Designing a minibinder for an IrrE N-terminal-like domain-containing protein

The target is an IrrE N-terminal-like domain-containing protein from Pseudomonadota.

Target sequence: MADLHLVDRIVGFLRDLGLPVHEGEVIAGFLPGIAIRGGGLVVDTARLSHPGDLLHEAGHLAVMAPAQRLQADGDVSSDGGEEMAAIAWSYAAAESLSLPLEVLFHEQGYRGQAAWLREHFRESRQGRLGVPLLVYFGMTDSPDQERDTGFPAMCHWLRPA

Starting binder sequence: MIRRPRFFRRLLEELEDEDEKLKLKIIESYLFNLIMEGYGNTEELVDKVYDFAEKYNLEIYTKDKYRELLEENSDEIEELYEEFR

Folding the sequences together gives this model.
Amino acid sequence: MADLHLVDRIVGFLRDLGLPVHEGEVIAGFLPGIAIRGGGLVVDTARLSHPGDLLHEAGHLAVMAPAQRLQADGDVSSDGGEEMAAIAWSYAAAESLSLPLEVLFHEQGYRGQAAWLREHFRESRQGRLGVPLLVYFGMTDSPDQERDTGFPAMCHWLRPA
Amino acid sequence: MIRRPRFFRRLLEELEDEDEKLKLKIIESYLFNLIMEGYGNTEELVDKVYDFAEKYNLEIYTKDKYRELLEENSDEIEELYEEFR
């Protein structure tokens, strides 16, 4: 049973960024209680097991080119590079929400690598996986430049082109 | 703690173009994810890395060059696999 206060905070954050989020019934899908419809998310709070998965799925939508995002529906196919960009995006979102990384990188997902991901993002200020692709998309600046605009700060939460 | 593979560090130092450096860092992230997901066959890694590079206009090296790099640095690739297993 998902923490409804946490879900509300996450959904509010996503809506504020411009991602459509609707409450609805999700009977089948890649993740419990989450579906992609019409360029946004459908959340079934009764079936949602891990609220952090909302940030991960939002990350996939966020890193899509705008035209692709608007047409996103069902299981969004992604390669490993897009996966790492979505993961890095979700970390920035979790930081913005002051969420514990255990909420995002939970033990029931990430092919058993959740502990590794938590350590990686806590300790690897330089060379965080996925961040170069976010920089390439124009969504953030490289942290190597020691600017206050560098990752995990985001200048565009949604890929602008 | 994850360390950048030594051969990627050398490749980054050899490049002068900041755009090419960024592209190589993106390729590194993708390769690392493939290894984390358990893709261990060198030819499979080469194919996937090259296809990814084409998809995002990240072509720095030929497919043969990627094969050469992975084969010449197989000890470092194996170290990464050991980190996940």
């Amino acid at each position: 049973m998902a923490d409804l206060h946490l879900v509300d905070r996450i959904v509010g954050f996503l809506r504020d960024l411009g991602l459509p989020v609707h409450e609805g019934e999700v009977i089948a899908g890649f993740l419990p209680g989450i579906a992609i419809r019409g360029g946004g998310l459908v959340v079934d709070t009764a079936r949602l097991s891990h609220p952090g998965d909302l940030l991960h799925e939002a990350g996939h939508l966020a890193v899509m080119a705008p035209a692709q995002r608007l047409q996103a529906d069902g299981d969004v196919s992604s390669d490993g590079g897009e996966e790492m960009a979505a993961i890095a995006w979700s970390y920035a979102a979790a930081e913005s929400l002051s969420l514990p990384l255990e909420v995002l990188f939970h033990e029931q997902g990430y092919r058993g690598q959740a502990a590794w991901l938590r350590e990686h993002f806590r300790e690897s200020r330089q060379g965080r996986l996925g961040v170069p692709l976010l920089v390439y998309f124009g969504m953030t600046d490289s942290p190597d430049q020691e600017r206050d605009t560098g990752f995990p700060a985001m200048c565009h939460w949604l890929r602008p082109a | 703690m994850i360390r950048r593979p030594r051969f990627f560090r050398r490749l980054l130092e050899e490049l002068e173009d900041e755009d090419e450096k960024l592209k190589l860092k993106i390729i590194e992230s993708y390769l690392f994810n493939l290894i984390m997901e358990g893709y261990g066959n060198t030819e499979e890694l080469v194919d996937k890395v090259y296809d990814f590079a084409e998809k995002y206009n990240l072509e720095i090296y030929t497919k043969d060059k990627y094969r050469e790099l992975l084969e010449e640095n197989s000890d470092e690739i194996e170290e990464l696999y050991e980190e996940f297993r």

All structures and binding effects here, however plausible, are computed rather than measured.

1. Binder N57 makes a backbone hydrogen bond to target Y136, and binder F84 lies against target Q113 and W116. Does N57S+F84E weaken or strengthen the predicted grip? It weakens it. S57 keeps the backbone bond, while E84 hydrogen-bonds to Q113 but leaves W116, as does binder M36. Reduced nonpolar contact may contribute, though neither edit can be blamed individually.

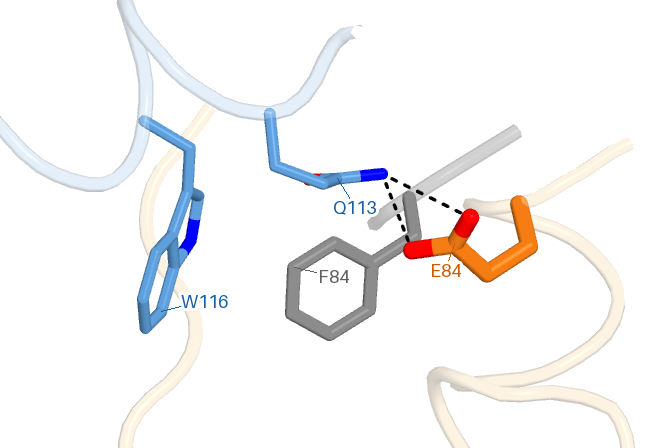
F84E near target Q113 and W116, with the old side chain gray, the new one orange and target residues blue. These views use one predicted model apiece and draw its polar contacts as dashes; the text goes by what most predictions agree on, which may be fewer bonds.

2. S29, in the binder's second helix, touches target L129 and hydrogen-bonds to the backbone of G130. Which way does S29D shift predicted affinity? Upward, and the edit is carried forward. D29 keeps those contacts and also reaches target M84 and P132, while the binder's N-terminal loop gains hydrogen bonds to W116 and G127. The slightly larger side chain probably fills this site better while still accepting a backbone hydrogen bond.

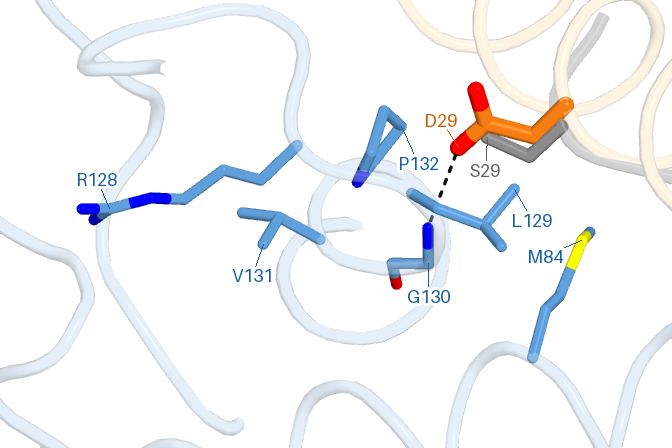
S29D near target M84, L129, G130 and P132.

3. Binder Y56, in the third helix, rests on target D79 and F137 and hydrogen-bonds to D79 and, through its backbone, Y136. How does modelled binding shift, if at all, with Y56N? It shifts downward. N56 only grazes Y136. Asparagine is probably too short and polar to replace the ring against F137.

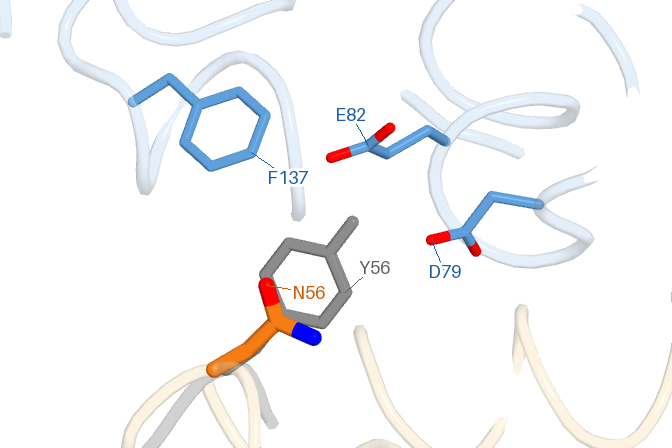
Y56N near target D79, E82 and F137.

4. Binder R4 hydrogen-bonds to the backbone of target G127, and binder F84 contacts Q113 and W116. Does R4K+F84V undermine the best design so far? No, it is predicted to build on it, and both edits are kept. K4 settles against target H120 and L129, while V84 has no stable target contact. Lysine's flexible chain may suit that surface, but the credit cannot be divided. The ring at binder position 84 appears dispensable here.

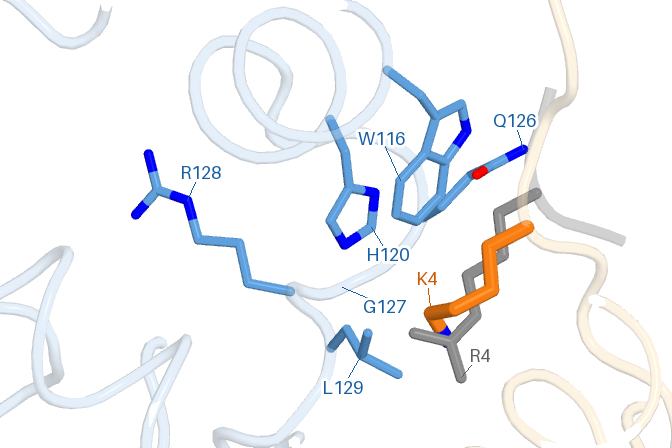
R4K near target H120, G127 and L129.

5. Binder F8 has no lasting target contact, and binder K25 leans on target P132. With F8Y+K25E, is the binder expected to hold on any differently? Yes, it loses hold. Y8 is likewise off the interface and E25 still touches P132, so the contacts do not explain the decline.

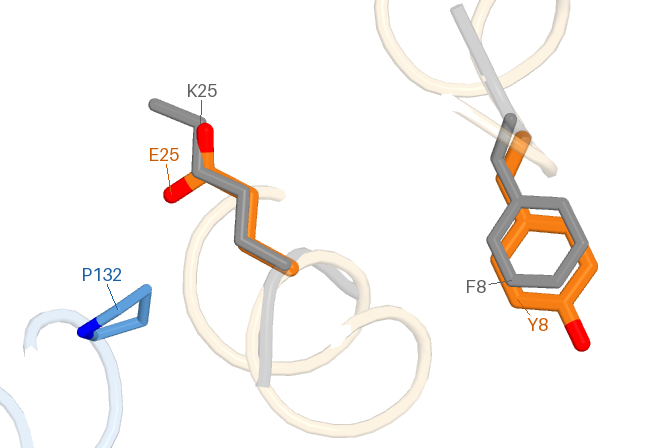
F8Y+K25E, with target P132.

6. Does K25E alone, at the binder position touching target P132, weaken or strengthen the predicted grip? Neither; it is essentially unchanged, and K25 stays. Glutamate keeps the contact, probably through the carbon stem both side chains share. This suggests the previous decline came from F8Y or from the combination.

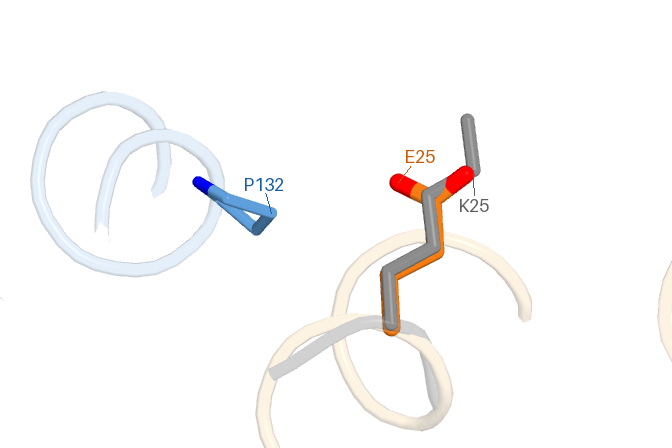
K25E beside target P132.

7. F52, in the binder's third helix, covers target G81. Which way does F52G move affinity? Downward; affinity likely drops. G52 only brushes target D79, and although binder Y30 gains contacts with D79 and G81, D29 loses P132. Glycine probably leaves a gap and may also loosen the helix.

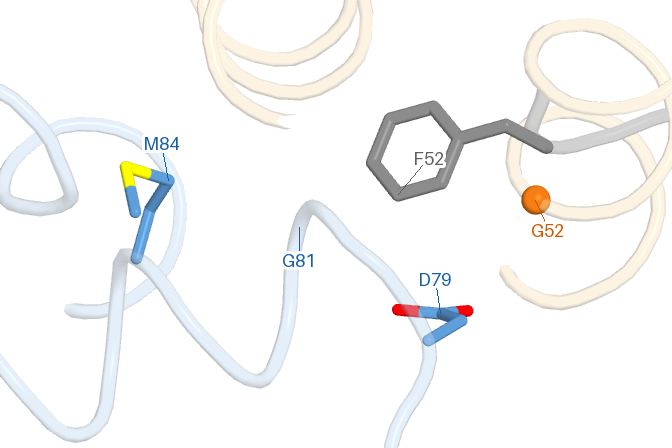
F52G near target D79, G81 and M84.

8. Binder N33 hydrogen-bonds to the backbone of target G80, and binder L58 touches target Y136. How does computed binding shift with N33A+L58F? It doesn't appreciably, and neither edit is kept. A33 trades the hydrogen bond for contact with target M84, F58 stays on Y136, and binder K55 gains a salt bridge to E82. Gains and losses may cancel.

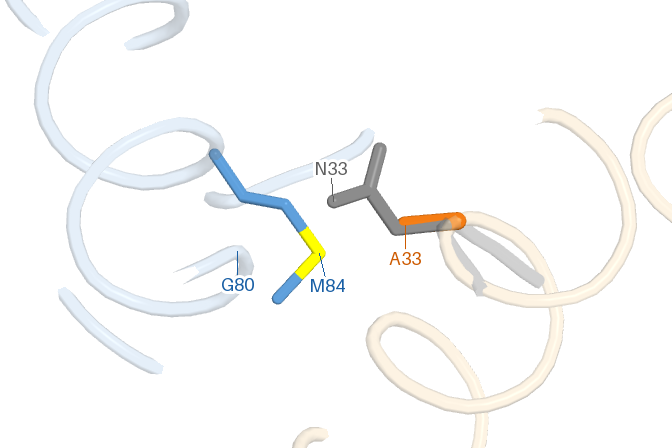
N33A near target G80 and M84.

9. Binder I2 makes a backbone hydrogen bond to target W116, while binder Y56 contacts D79, E82, Y136 and F137. Does I2V+Y56L undermine the best design so far? No, it is predicted to keep pace, though it is not adopted. V2 preserves the backbone bond. L56 gives up D79 and E82 but retains Y136 and F137. Since asparagine fared worse, nonpolar bulk here may matter more than tyrosine's hydroxyl.

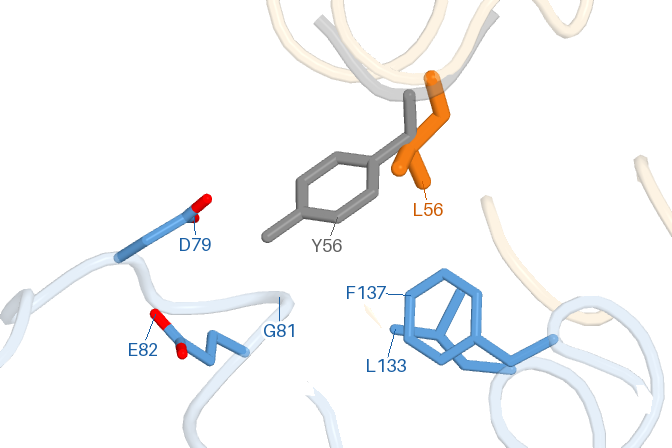
Y56L near target D79, E82 and F137.

10. L22, in the binder's second helix, sits against target P132, V135 and Y136. If we swap in L22F, does the modelled hold change? Yes, it loosens. F22 touches the same residues, but binder K25 loses P132 and K4 loses H120 and L129. The larger ring may nudge the binder out of its close fit.

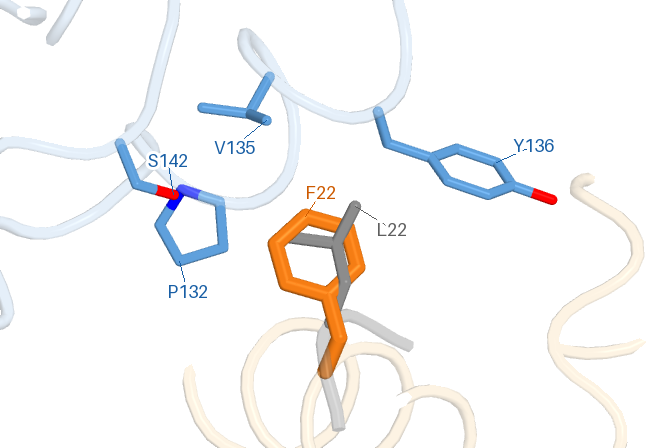
L22F near target P132, V135 and Y136.

11. Binder Y30 lies on target G80, and binder Y56 spans D79, E82, Y136 and F137. Does Y30I+Y56V weaken or strengthen the predicted grip? It weakens it. I30 touches target M84 instead, and V56 keeps only F137, losing the Y136 backbone bond that leucine preserved. Both new residues branch close to the backbone, which may suit these helices poorly, but their effects are not separated.

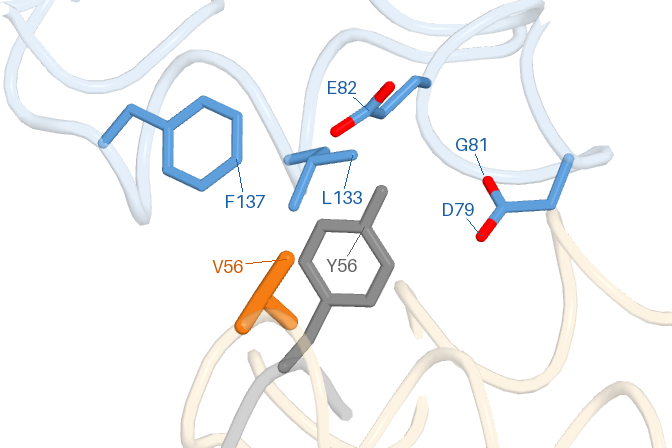
Y56V near target D79, E82 and F137.

12. Binder M1 touches target W116 and E119, while binder D29 nestles among M84, L129 and P132 and bonds to G130. Which way does M1D+D29Y shift affinity? Downward; affinity likely falls. D1 puts a negative charge beside E119. Y29 swings toward target H120, G127 and R128, keeping L129 but exchanging the G130 bond for one to G127. Charge repulsion, an oversized ring or both could be responsible.

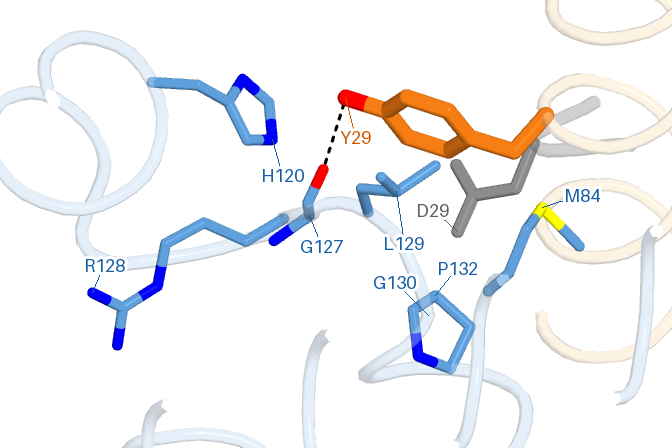
D29Y near target H120, G127, R128, L129 and G130.

13. P5, in the binder's N-terminal loop, makes no stable target contact. How does predicted binding shift with P5K? It stays about level, and P5 remains. K5 finds no steady partner either, which probably explains the tolerance.

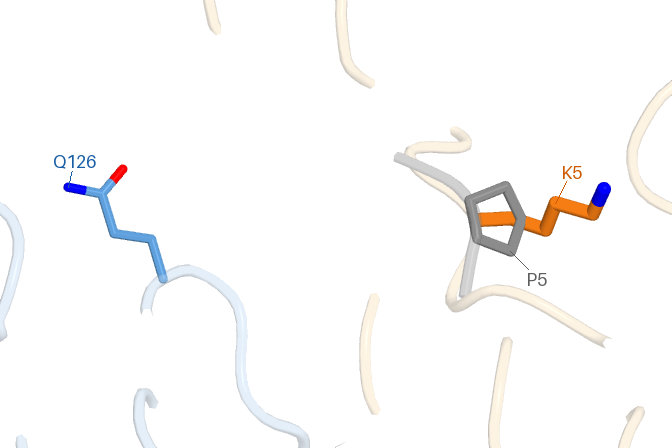
P5K with target Q126.

14. Does L58F alone, at the binder loop position touching target Y136, undermine the best design so far? No, it keeps pace in the prediction and is set aside. F58 still meets Y136, although binder N57 loses its backbone bond there. This spot seems to accept either nonpolar side chain, which suggests N33A was also roughly neutral.

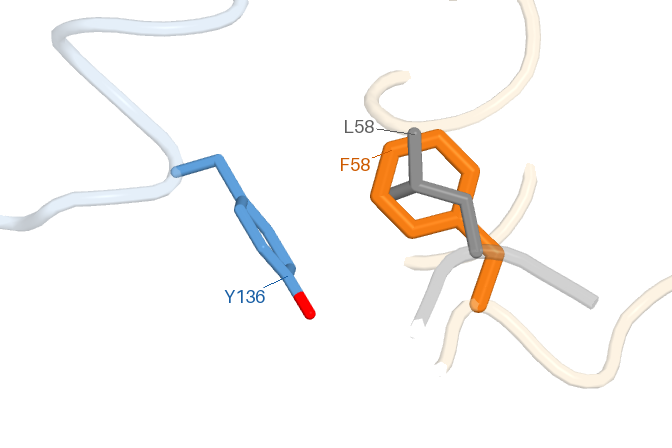
L58F beside target Y136.

15. I26, in the binder's second helix, fits against target P132, L133 and Y136. With I26F, is the binder expected to hold on differently? Yes, it loses a great deal of hold. F26 keeps L133 and Y136 but leaves P132, and binder N57 loses its bond to Y136. The site is probably too tight for a rigid ring, and a new salt bridge from binder K25 to target D144 does not compensate.

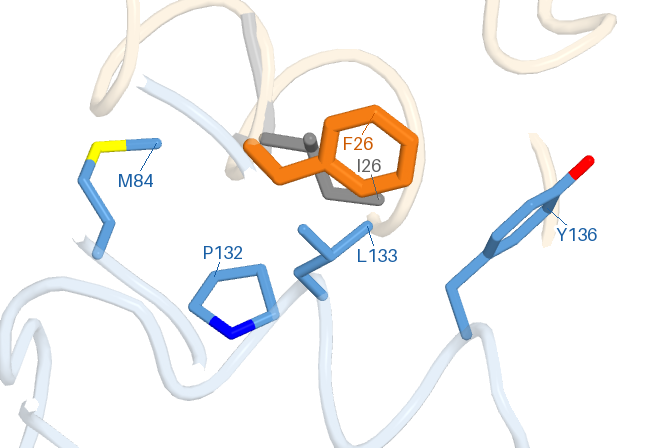
I26F near target P132, L133 and Y136.

16. Binder K23 only skims target Y136, while binder I26 contacts P132, L133 and Y136. Does K23Y+I26F weaken or strengthen the predicted grip? It weakens it sharply. Y23 rests on Y136 and F26 touches all of isoleucine's partners, yet the N57 bond again disappears. Given the previous candidate, I26F is the likely cause: touching the same residues need not mean fitting them.

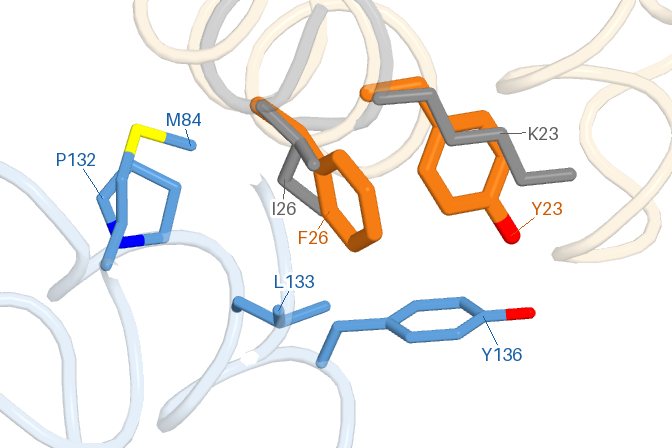
K23Y+I26F near target P132, L133 and Y136.

17. M36, in the binder's second helix, makes only glancing contact with target Q113. Which way does M36A shift predicted affinity? Downward. A36 has no steady target contact, while binder I2 gains contact with W116 and F32 with L129. So little is lost directly that the contacts leave this result unexplained.

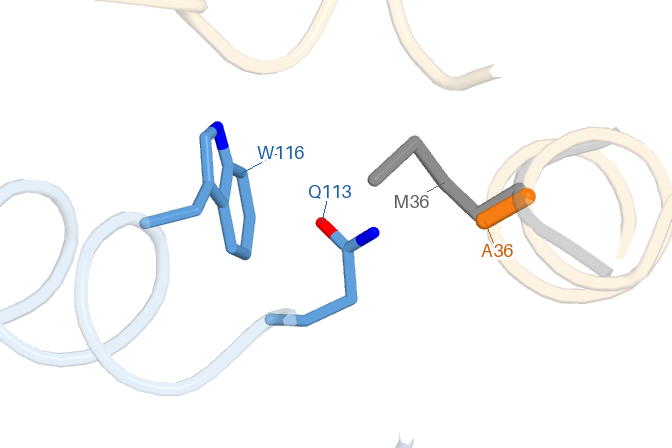
M36A near target Q113 and W116.

The best design overall is candidate 4, carrying R4K+S29D+F84V. It has a confidently modelled interface and is predicted to bind far better than the starting design.

Final binder sequence: MIRKPRFFRRLLEELEDEDEKLKLKIIEDYLFNLIMEGYGNTEELVDKVYDFAEKYNLEIYTKDKYRELLEENSDEIEELYEEVR

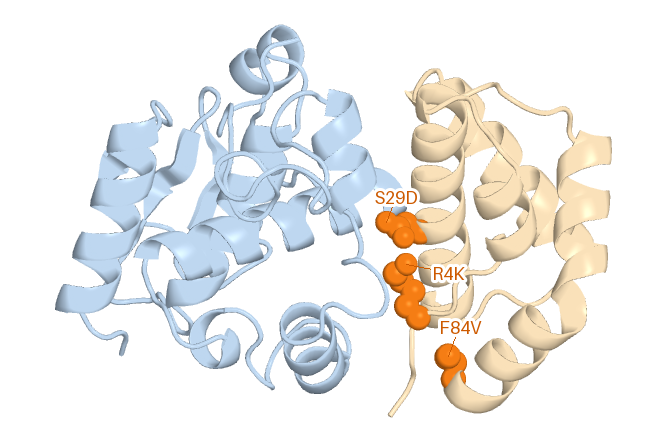
The whole final complex, with the target pale blue, the binder pale orange and side chains that differ from the start as orange spheres.

The predictions favor a binder that meets the target's nonpolar P132, L133, V135 and Y136 with medium-sized aliphatic side chains: leucine at binder position 22 and, above all, isoleucine at 26. They favor a compact hydrogen-bond acceptor, aspartate, at 29 against the target's L129 and G130. Binder position 52 does better with phenylalanine than glycine over target G81, and 56 appears to need tyrosine or leucine against F137, with its backbone bonded to Y136. At the binder's N-terminus, the favored design has M1 on target W116 and E119, R3 paired with E123, and K4 on H120 and L129.

Binder positions 5, 25, 58 and probably 33 tolerate the changes tried. The predictions argue against phenylalanine at 22 or 26, asparagine at 56, and trimming F52 to glycine or M36 to alanine. Less certainly, because these came in paired edits, they also disfavor an acid at binder position 1 and a bulky ring at 29.